Q: What is the target?

A: An ArsR family transcriptional regulator, or possibly one domain of it, from a Candidatus Woesearchaeota archaeon.

Q: The binder is an antibody Fv, numbered sequentially along each chain.

Target: MSKISEEKITKIKEEILSVLYEKSPKALFTKNIADLVIRDITFTQKLLLELEKKNLVSQVSKNSKGQDYLARKRWKLNPKVYSTYQKLV

Starting binder: VH: EVQLVESGGGLVQPGGSLRLSCAASGFILIIYSIHWVRQAPGKGLEWVASIFPQSDDTYYADSVKGRFTISADTSKNTAYLQMNSLRAEDTAVYYCARDHLSPSGGDNVALAYWGQGTLVTVSS VL: DIQMTQSPSSLSASVGDRVTITCRASQSIGNYLAWYQQKPGKAPKLLIYSASTLQSGVPSRFSGSRSGTDFTLTISSLQPEDFATYYCQQAYRGTGPYTFGQGTKVEIK

Here is the predicted structure of the unmutated complex.
């Protein structure tokens, strides 16, 4: 659809995962992730949803007070992915 | 550089066992899926088994169910195929391959990267 | 299980010819169809995924299309390096097994 190659999309997805690892345990808003990987927010959210479908990341729906936060999504690595990065990175 | 290197092939008698290894480099195995595909001499490609290490989901072709076990050790960035009760028809070159992390990649298992293959010969 | 019926099983063609290979899925697999090229003694190479998306580094003379459960690989102008065997594969995770078609050998005329 865009001119971005699939190889480049794969690299951006790997960058998203690395950023989530580096900022752990803090779950990041989509905008924060987009800023860190220098991509637009809509594109970043699309990639995050694809990564979630592959069981690599999860949405965090609650704010720091434990209340549901439906307006903006936060993201974290799934535990098995995090522990694997810890051992390999 | 993305690389997959198969090892562990060889000559084995019917009823025997072998364990194939697929050593991955240039990527972290947990974020992809790994697949074994075999090709008998002069024949076409046959999918054998798949593993999705992030969920530990495994899938097998009917021809190998109950005899072969696919696994992954994510701490060693390596996948394995344990082959038991080998038969002459299991004689093939065995490839390991990695999927594509594309926009439809959550449901897409198209095999973007392949190893060189390792030969398994089952002969009485 | 999903069967992938590939045709023809072989064909002869000359350099410059337009070559068409078809693959039929026994049930709907959406766009989750991949095409591979394999040369003797080599591992397969991914050409096309998602039915019509060209893998990085694959020449633009290769294209893929879908009509329902019928999928087509087209080589618009056959080159000497395109003489190989081509395979389709059902590639949707949710519908495993990830079966291949039986292959199409493209030979020099």

Where is the site?

A: On a mostly helical surface, where the target's Glu6, Glu14, Lys13, Lys54 and Lys80 accompany hydrophobic Leu17, Leu56 and Val81. All structures and binding outcomes here are predicted, not measured.

Q: Heavy-chain Ile31 rests on the target's Glu14, Leu17 and Leu56, and heavy-chain Tyr32 hydrogen-bonds to Glu14. Could swapping both to Arg boost binding?

A: No, predicted binding falls sharply, with no reliable pose. Two long cations probably suit this partly greasy patch poorly.

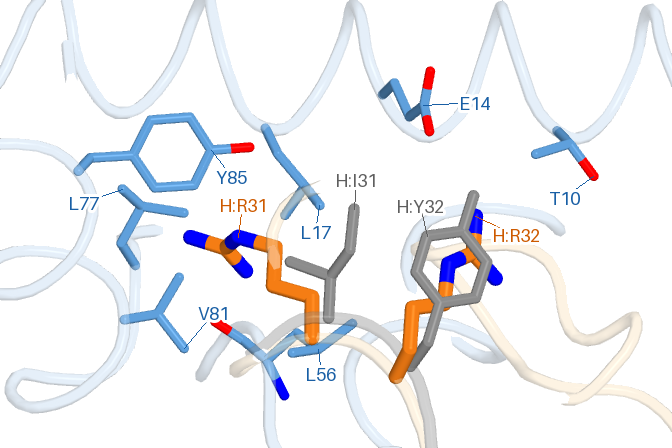
Heavy-chain Ile31 and Tyr32 to Arg, overlaid on the earlier pose near target Glu14, Leu17 and Leu56, with old side chains gray, new ones orange and target residues blue. Here and below, any dashes link polar atoms that lie close in one sampled model; the discussion ignores those that don't recur across predictions.

Q: Heavy-chain Asp99 forms a salt bridge with target Lys54, and light-chain Tyr49 hydrogen-bonds to target Glu6. Do Asp99 to Lys and Tyr49 to Arg compromise recognition?

A: Yes, severely, in the prediction. The pose is uncertain, but lysine facing lysine may replace attraction with repulsion.

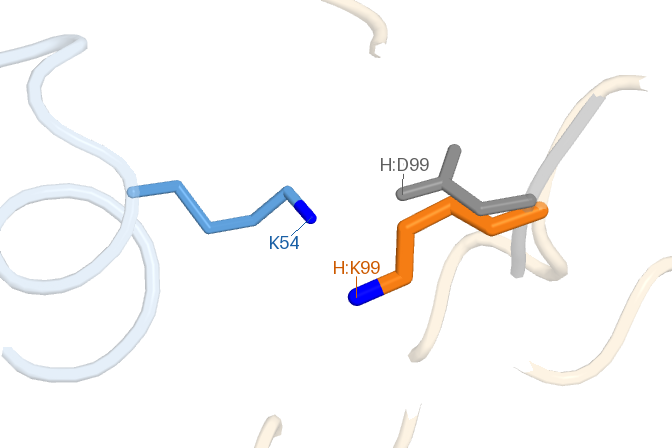
Heavy-chain Asp99 to Lys, overlaid on the earlier pose beside target Lys54.

Q: Heavy-chain Asp56 pairs with target Lys80, while heavy-chain Gly105 has no stable contact. Are Asp56 to Glu and Gly105 to Ala harmful or helpful?

A: Harmful, by prediction, leaving no dependable pose. The charge is retained, so extra reach or a stiffer loop may be responsible.

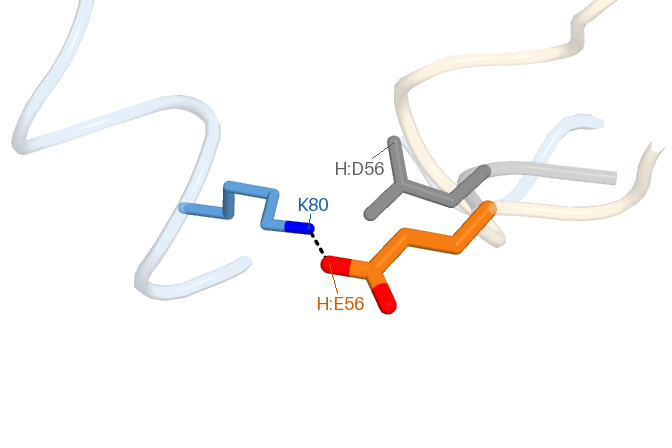
Heavy-chain Asp56 to Glu beside target Lys80.

Q: Heavy-chain Ser55 grazes the target's Asn55. Is complex formation favoured by Ser55 to Gly, again with heavy-chain Gly105 to Ala?

A: It is predicted to be disfavoured, and placement is again uncertain. The shared alanine is a suspect, though never tried alone.

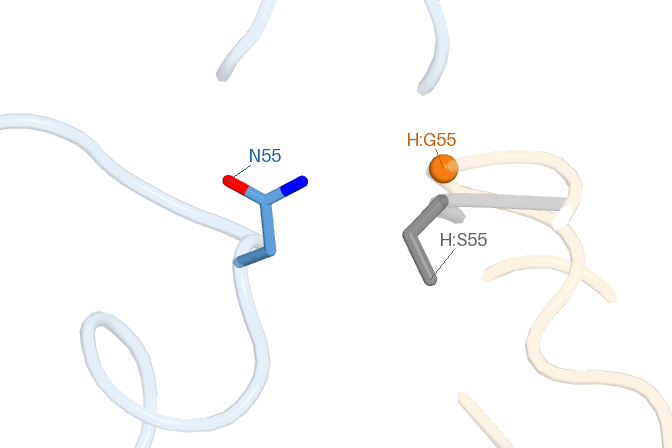
Heavy-chain Ser55 to Gly beside target Asn55.

Q: Is binding diminished by heavy-chain Ser55 to Asn with light-chain Gln55 to Tyr, where the glutamine has no lasting contact?

A: No, modelled binding is enhanced, making this the running best. The asparagine still only brushes target Asn55, and heavy-chain Ile31 leaves target Leu56. The tyrosine lies against target Glu6, plausibly widening the interface.

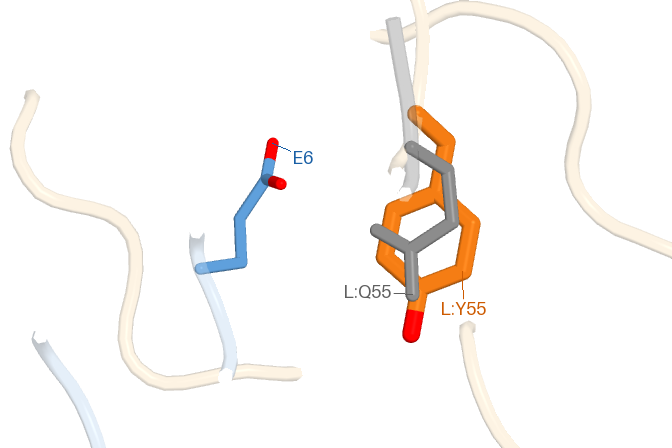
Light-chain Gln55 to Tyr beside target Glu6.

Q: Heavy-chain Leu101 touches target Thr10 and Lys13. Could Leu101 to Ile, with that lightly touching heavy-chain Asn55 to Arg, boost binding?

A: No, expected binding drops steeply. Without a trustworthy pose, the cause could be either altered branching or added charge near the target's lysines.

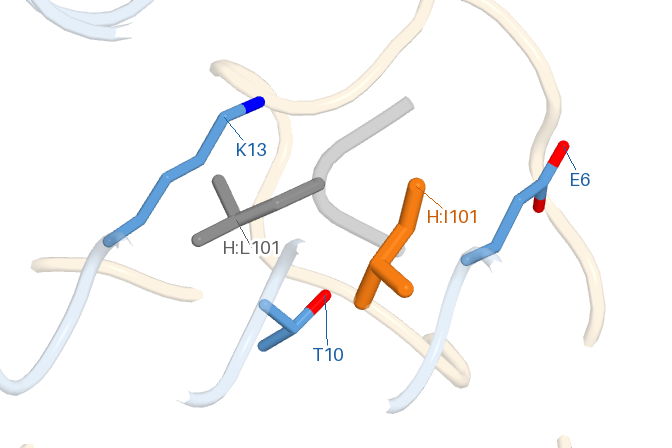
Heavy-chain Leu101 to Ile near target Glu6, Thr10 and Lys13.

Q: Heavy-chain Ser33 makes no regular contact, and heavy-chain Gln54 leans on target Asn55 and Leu56. Do Ser33 to Tyr and Gln54 to Val compromise recognition?

A: No, predicted recognition improves, and both swaps are kept. The pose shifts: Tyr33 hydrogen-bonds to target Lys54, Val54 sits on Leu56, and heavy-chain Ile28, Ile31 and Phe52 gain contacts. Better hydrophobic packing may outweigh the losses, which include the salt bridge to target Lys80.

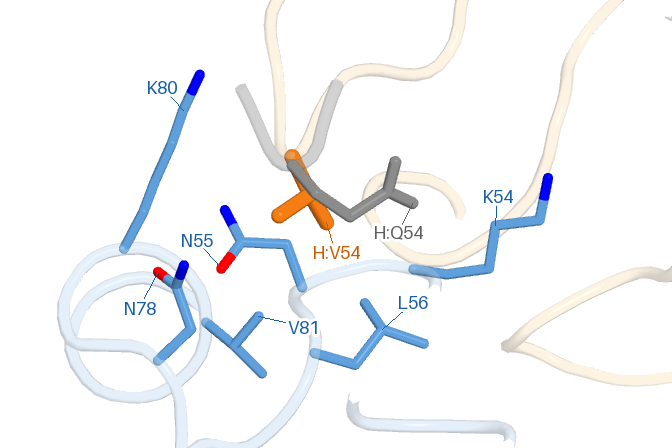
Heavy-chain Gln54 to Val near target Asn55, Leu56 and Val81.

Q: Heavy-chain Tyr32 covers target Thr10 and bonds to Glu14, while light-chain Arg93 lies near the like-charged target Lys54. Are Tyr32 to Asp and Arg93 to Asn harmful or helpful?

A: Very harmful, in the model. Neither new residue holds a contact, and heavy-chain Tyr33 loses its hydrogen bond. Losing the ring and putting an acid near Glu14 probably overwhelms any relief from repulsion.

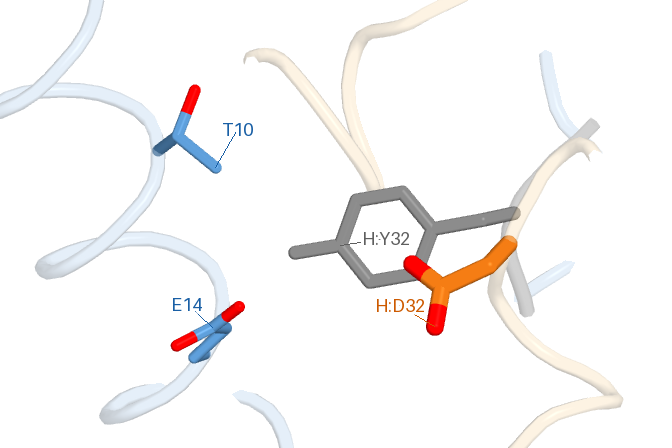
Heavy-chain Tyr32 to Asp near target Thr10 and Glu14.

Q: Heavy-chain Ser102 touches and hydrogen-bonds to target Thr10 and Lys13. Is complex formation favoured by Ser102 to Ile?

A: Favoured, by prediction, giving a new running best. Isoleucine keeps the backbone bond to Thr10 and spans Thr10, Lys13 and Glu14. Covering their nonpolar carbons apparently outweighs losing hydrogen bonds from position 102 to Lys13 and from heavy-chain Tyr33 to target Lys54.

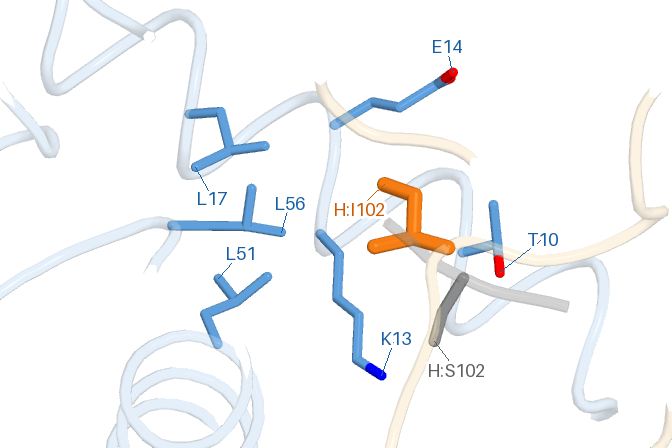
Heavy-chain Ser102 to Ile near target Thr10, Lys13 and Glu14.

Q: Heavy-chain Leu101 now meets target Glu6, and heavy-chain Pro103 meets target Lys54. Is binding diminished by Leu101 to Met with Pro103 to Asp?

A: Yes, computed binding is greatly diminished. Methionine keeps the Glu6 contact. Aspartate pairs with target Lys13 but approaches Glu50, and heavy-chain Ile102 leaves target Glu14. Repulsion and lost proline rigidity may cost more than the salt bridge earns.

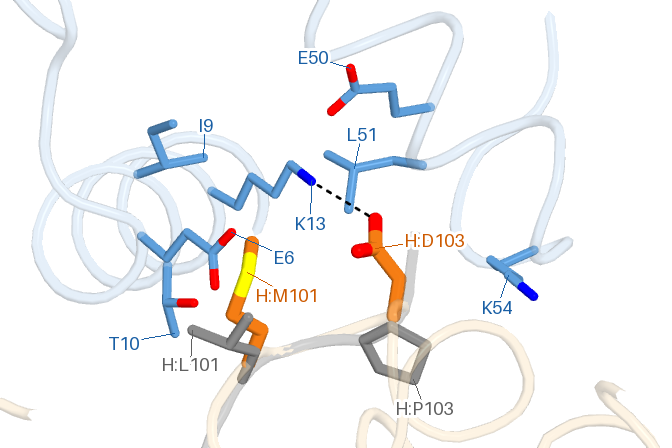
Heavy-chain Leu101 to Met and Pro103 to Asp near target Glu6, Lys13, Glu50 and Lys54.

Q: Heavy-chain Ser104 rests against target Glu50. Could Ser104 to Asp boost binding?

A: No, predicted binding stays about level, and serine remains. The aspartate ends up near target Glu6, a like-charge pairing with no evident cost; the contacts don't explain why.

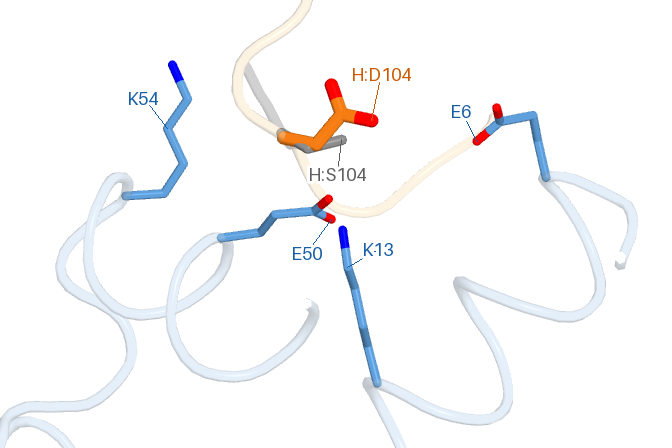
Heavy-chain Ser104 to Asp near target Glu6, Lys13 and Glu50.

Q: Heavy-chain Asn55 now hydrogen-bonds to target Asn55, and light-chain Tyr55 touches target Glu7. Do heavy-chain Asn55 to Pro and light-chain Tyr55 to Gly compromise recognition?

A: Yes, predicted recognition suffers badly. Proline only skims the target, glycine loses touch, and heavy-chain Ile30 and Thr74 lose contacts around target Lys80, Val81 and Thr84. Both edges of the interface seem to loosen.

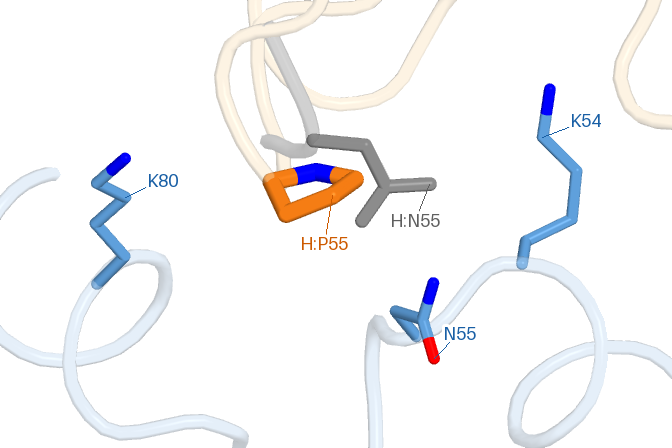
Heavy-chain Asn55 to Pro near target Lys54, Asn55 and Lys80.

Q: Heavy-chain Ile31 contacts target Leu17 and Leu56, and heavy-chain Phe52 contacts target Lys54 and Leu56. Are Ile31 to Leu and Phe52 to Tyr harmful or helpful?

A: Helpful, in the prediction, and both join the running best. Leucine keeps Leu17, while tyrosine lies along Lys54 and hydrogen-bonds to its backbone. That anchor may compensate for reduced packing on target Leu56 and Leu88.

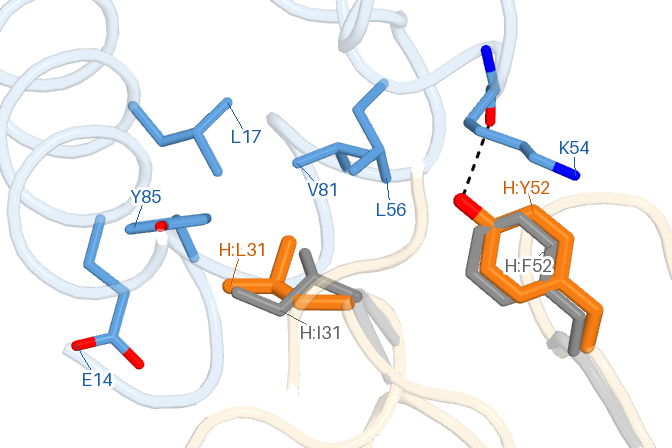
Heavy-chain Ile31 to Leu and Phe52 to Tyr near target Leu17, Lys54 and Leu56.

Q: Heavy-chain Ile102 spans target Thr10, Lys13 and Glu14, and light-chain Tyr55 meets target Glu7. Is complex formation favoured by Ile102 to Tyr with Tyr55 to Asn?

A: Disfavoured, the model suggests. Tyr102 moves to target Glu6 and Ile9, giving up the backbone bond, and the asparagine makes no firm contact. The ring may be too large for isoleucine's niche.

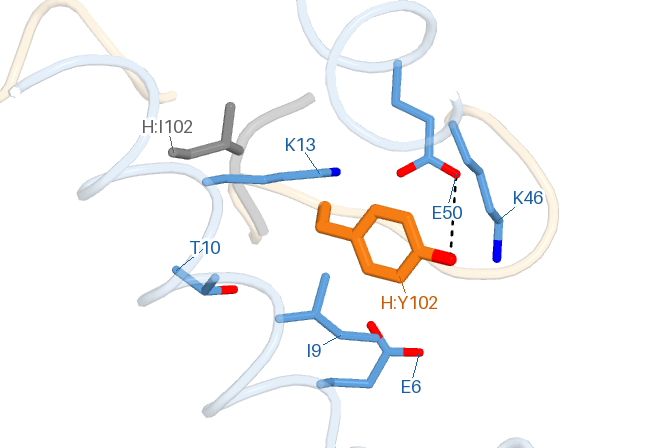
Heavy-chain Ile102 to Tyr, with the old binder overlaid on the new pose, near target Glu6, Ile9 and Thr10.

Q: Heavy-chain Tyr52 holds target Lys54 through packing and a hydrogen bond. Is binding diminished by Tyr52 to Ala?

A: Yes, predicted binding is diminished. Alanine makes neither contact, suggesting the tyrosine matters, though its ring and hydroxyl are removed together.

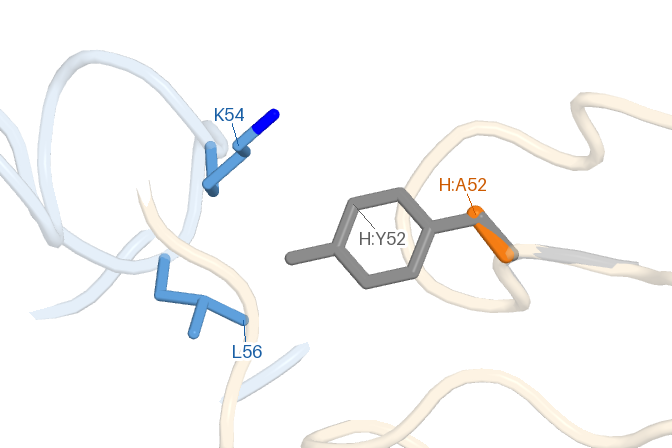
Heavy-chain Tyr52 to Ala near target Lys54 and Leu56.

Q: Heavy-chain Tyr32 and Ile102 both engage target Thr10 and Glu14. Could Tyr32 to Asn with Ile102 to Trp boost binding?

A: No, the pair is predicted to reduce binding. Asparagine loses contact, so even a neutral side chain seems unable to replace that ring. Tryptophan keeps the backbone bond and Glu14 but no longer packs against Thr10 or Lys13.

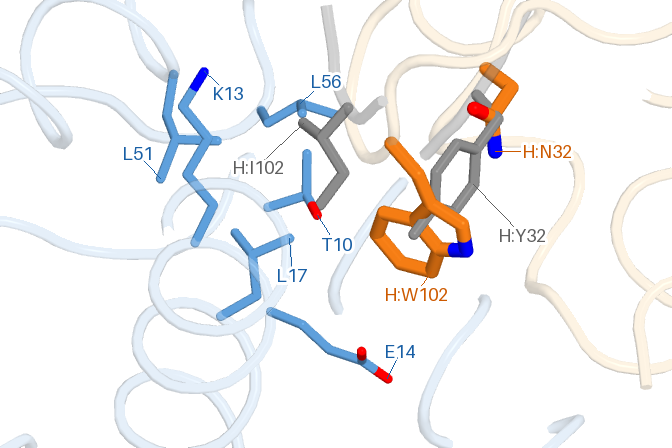
Heavy-chain Tyr32 to Asn and Ile102 to Trp near target Thr10, Lys13 and Glu14.

Q: Heavy-chain Pro53 bonds through its backbone to target Lys80. Does Pro53 to Ala compromise recognition?

A: No, modelled recognition is about the same, and proline stays. Alanine keeps the bond, presumably because it needs only the backbone.

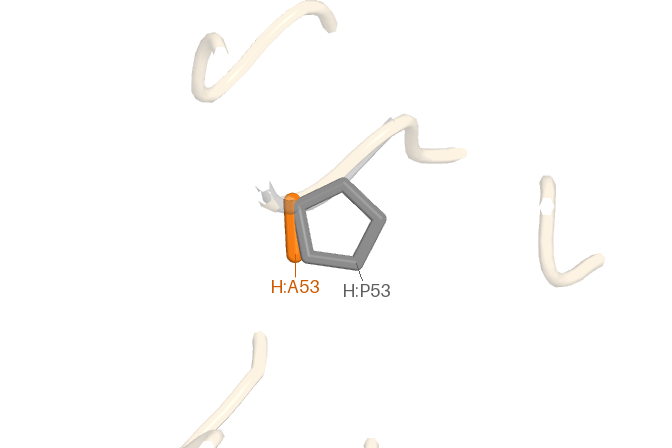
Heavy-chain Pro53 to Ala, with no target residue close enough to draw.

Q: Which design is best overall?

A: The one carrying heavy-chain Leu31, Tyr33, Tyr52, Val54, Asn55 and Ile102 with light-chain Tyr55. Its interface is confidently modelled, and its predicted binding far exceeds the starting design's.

Final binder: VH: EVQLVESGGGLVQPGGSLRLSCAASGFILILYYIHWVRQAPGKGLEWVASIYPVNDDTYYADSVKGRFTISADTSKNTAYLQMNSLRAEDTAVYYCARDHLIPSGGDNVALAYWGQGTLVTVSS VL: DIQMTQSPSSLSASVGDRVTITCRASQSIGNYLAWYQQKPGKAPKLLIYSASTLYSGVPSRFSGSRSGTDFTLTISSLQPEDFATYYCQQAYRGTGPYTFGQGTKVEIK

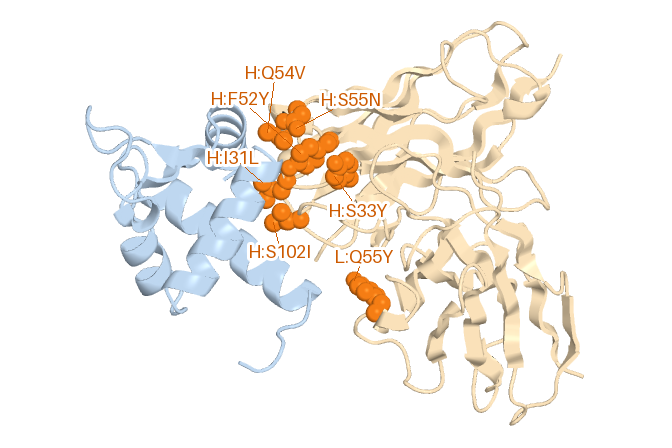
The final complex, with the target pale blue, the binder pale orange and changed side chains as orange spheres.

Q: What does this target want from a binder?

A: The predictions favour medium-sized hydrophobic side chains: heavy-chain Ile102 across target Thr10, Lys13 and Glu14, Leu31 on target Leu17, Val54 on target Leu56, and Ile30 by target Val81. They favour tyrosines at heavy-chain 32 for target Glu14, heavy-chain 52 for target Lys54, and light-chain 55 for target Glu7. Heavy-chain Asn55 and Asp56 supply polar partners for target Asn55 and Lys80, while heavy-chain 53 and 104 tolerate the swaps tried.

The predictions argue against shrinking those tyrosines, placing large rings at heavy-chain 102, or adding charge at heavy-chain 31, 32 or 103. Most of that evidence comes from paired swaps; only Ile102 over serine and Tyr52 over alanine are advantages seen in isolation.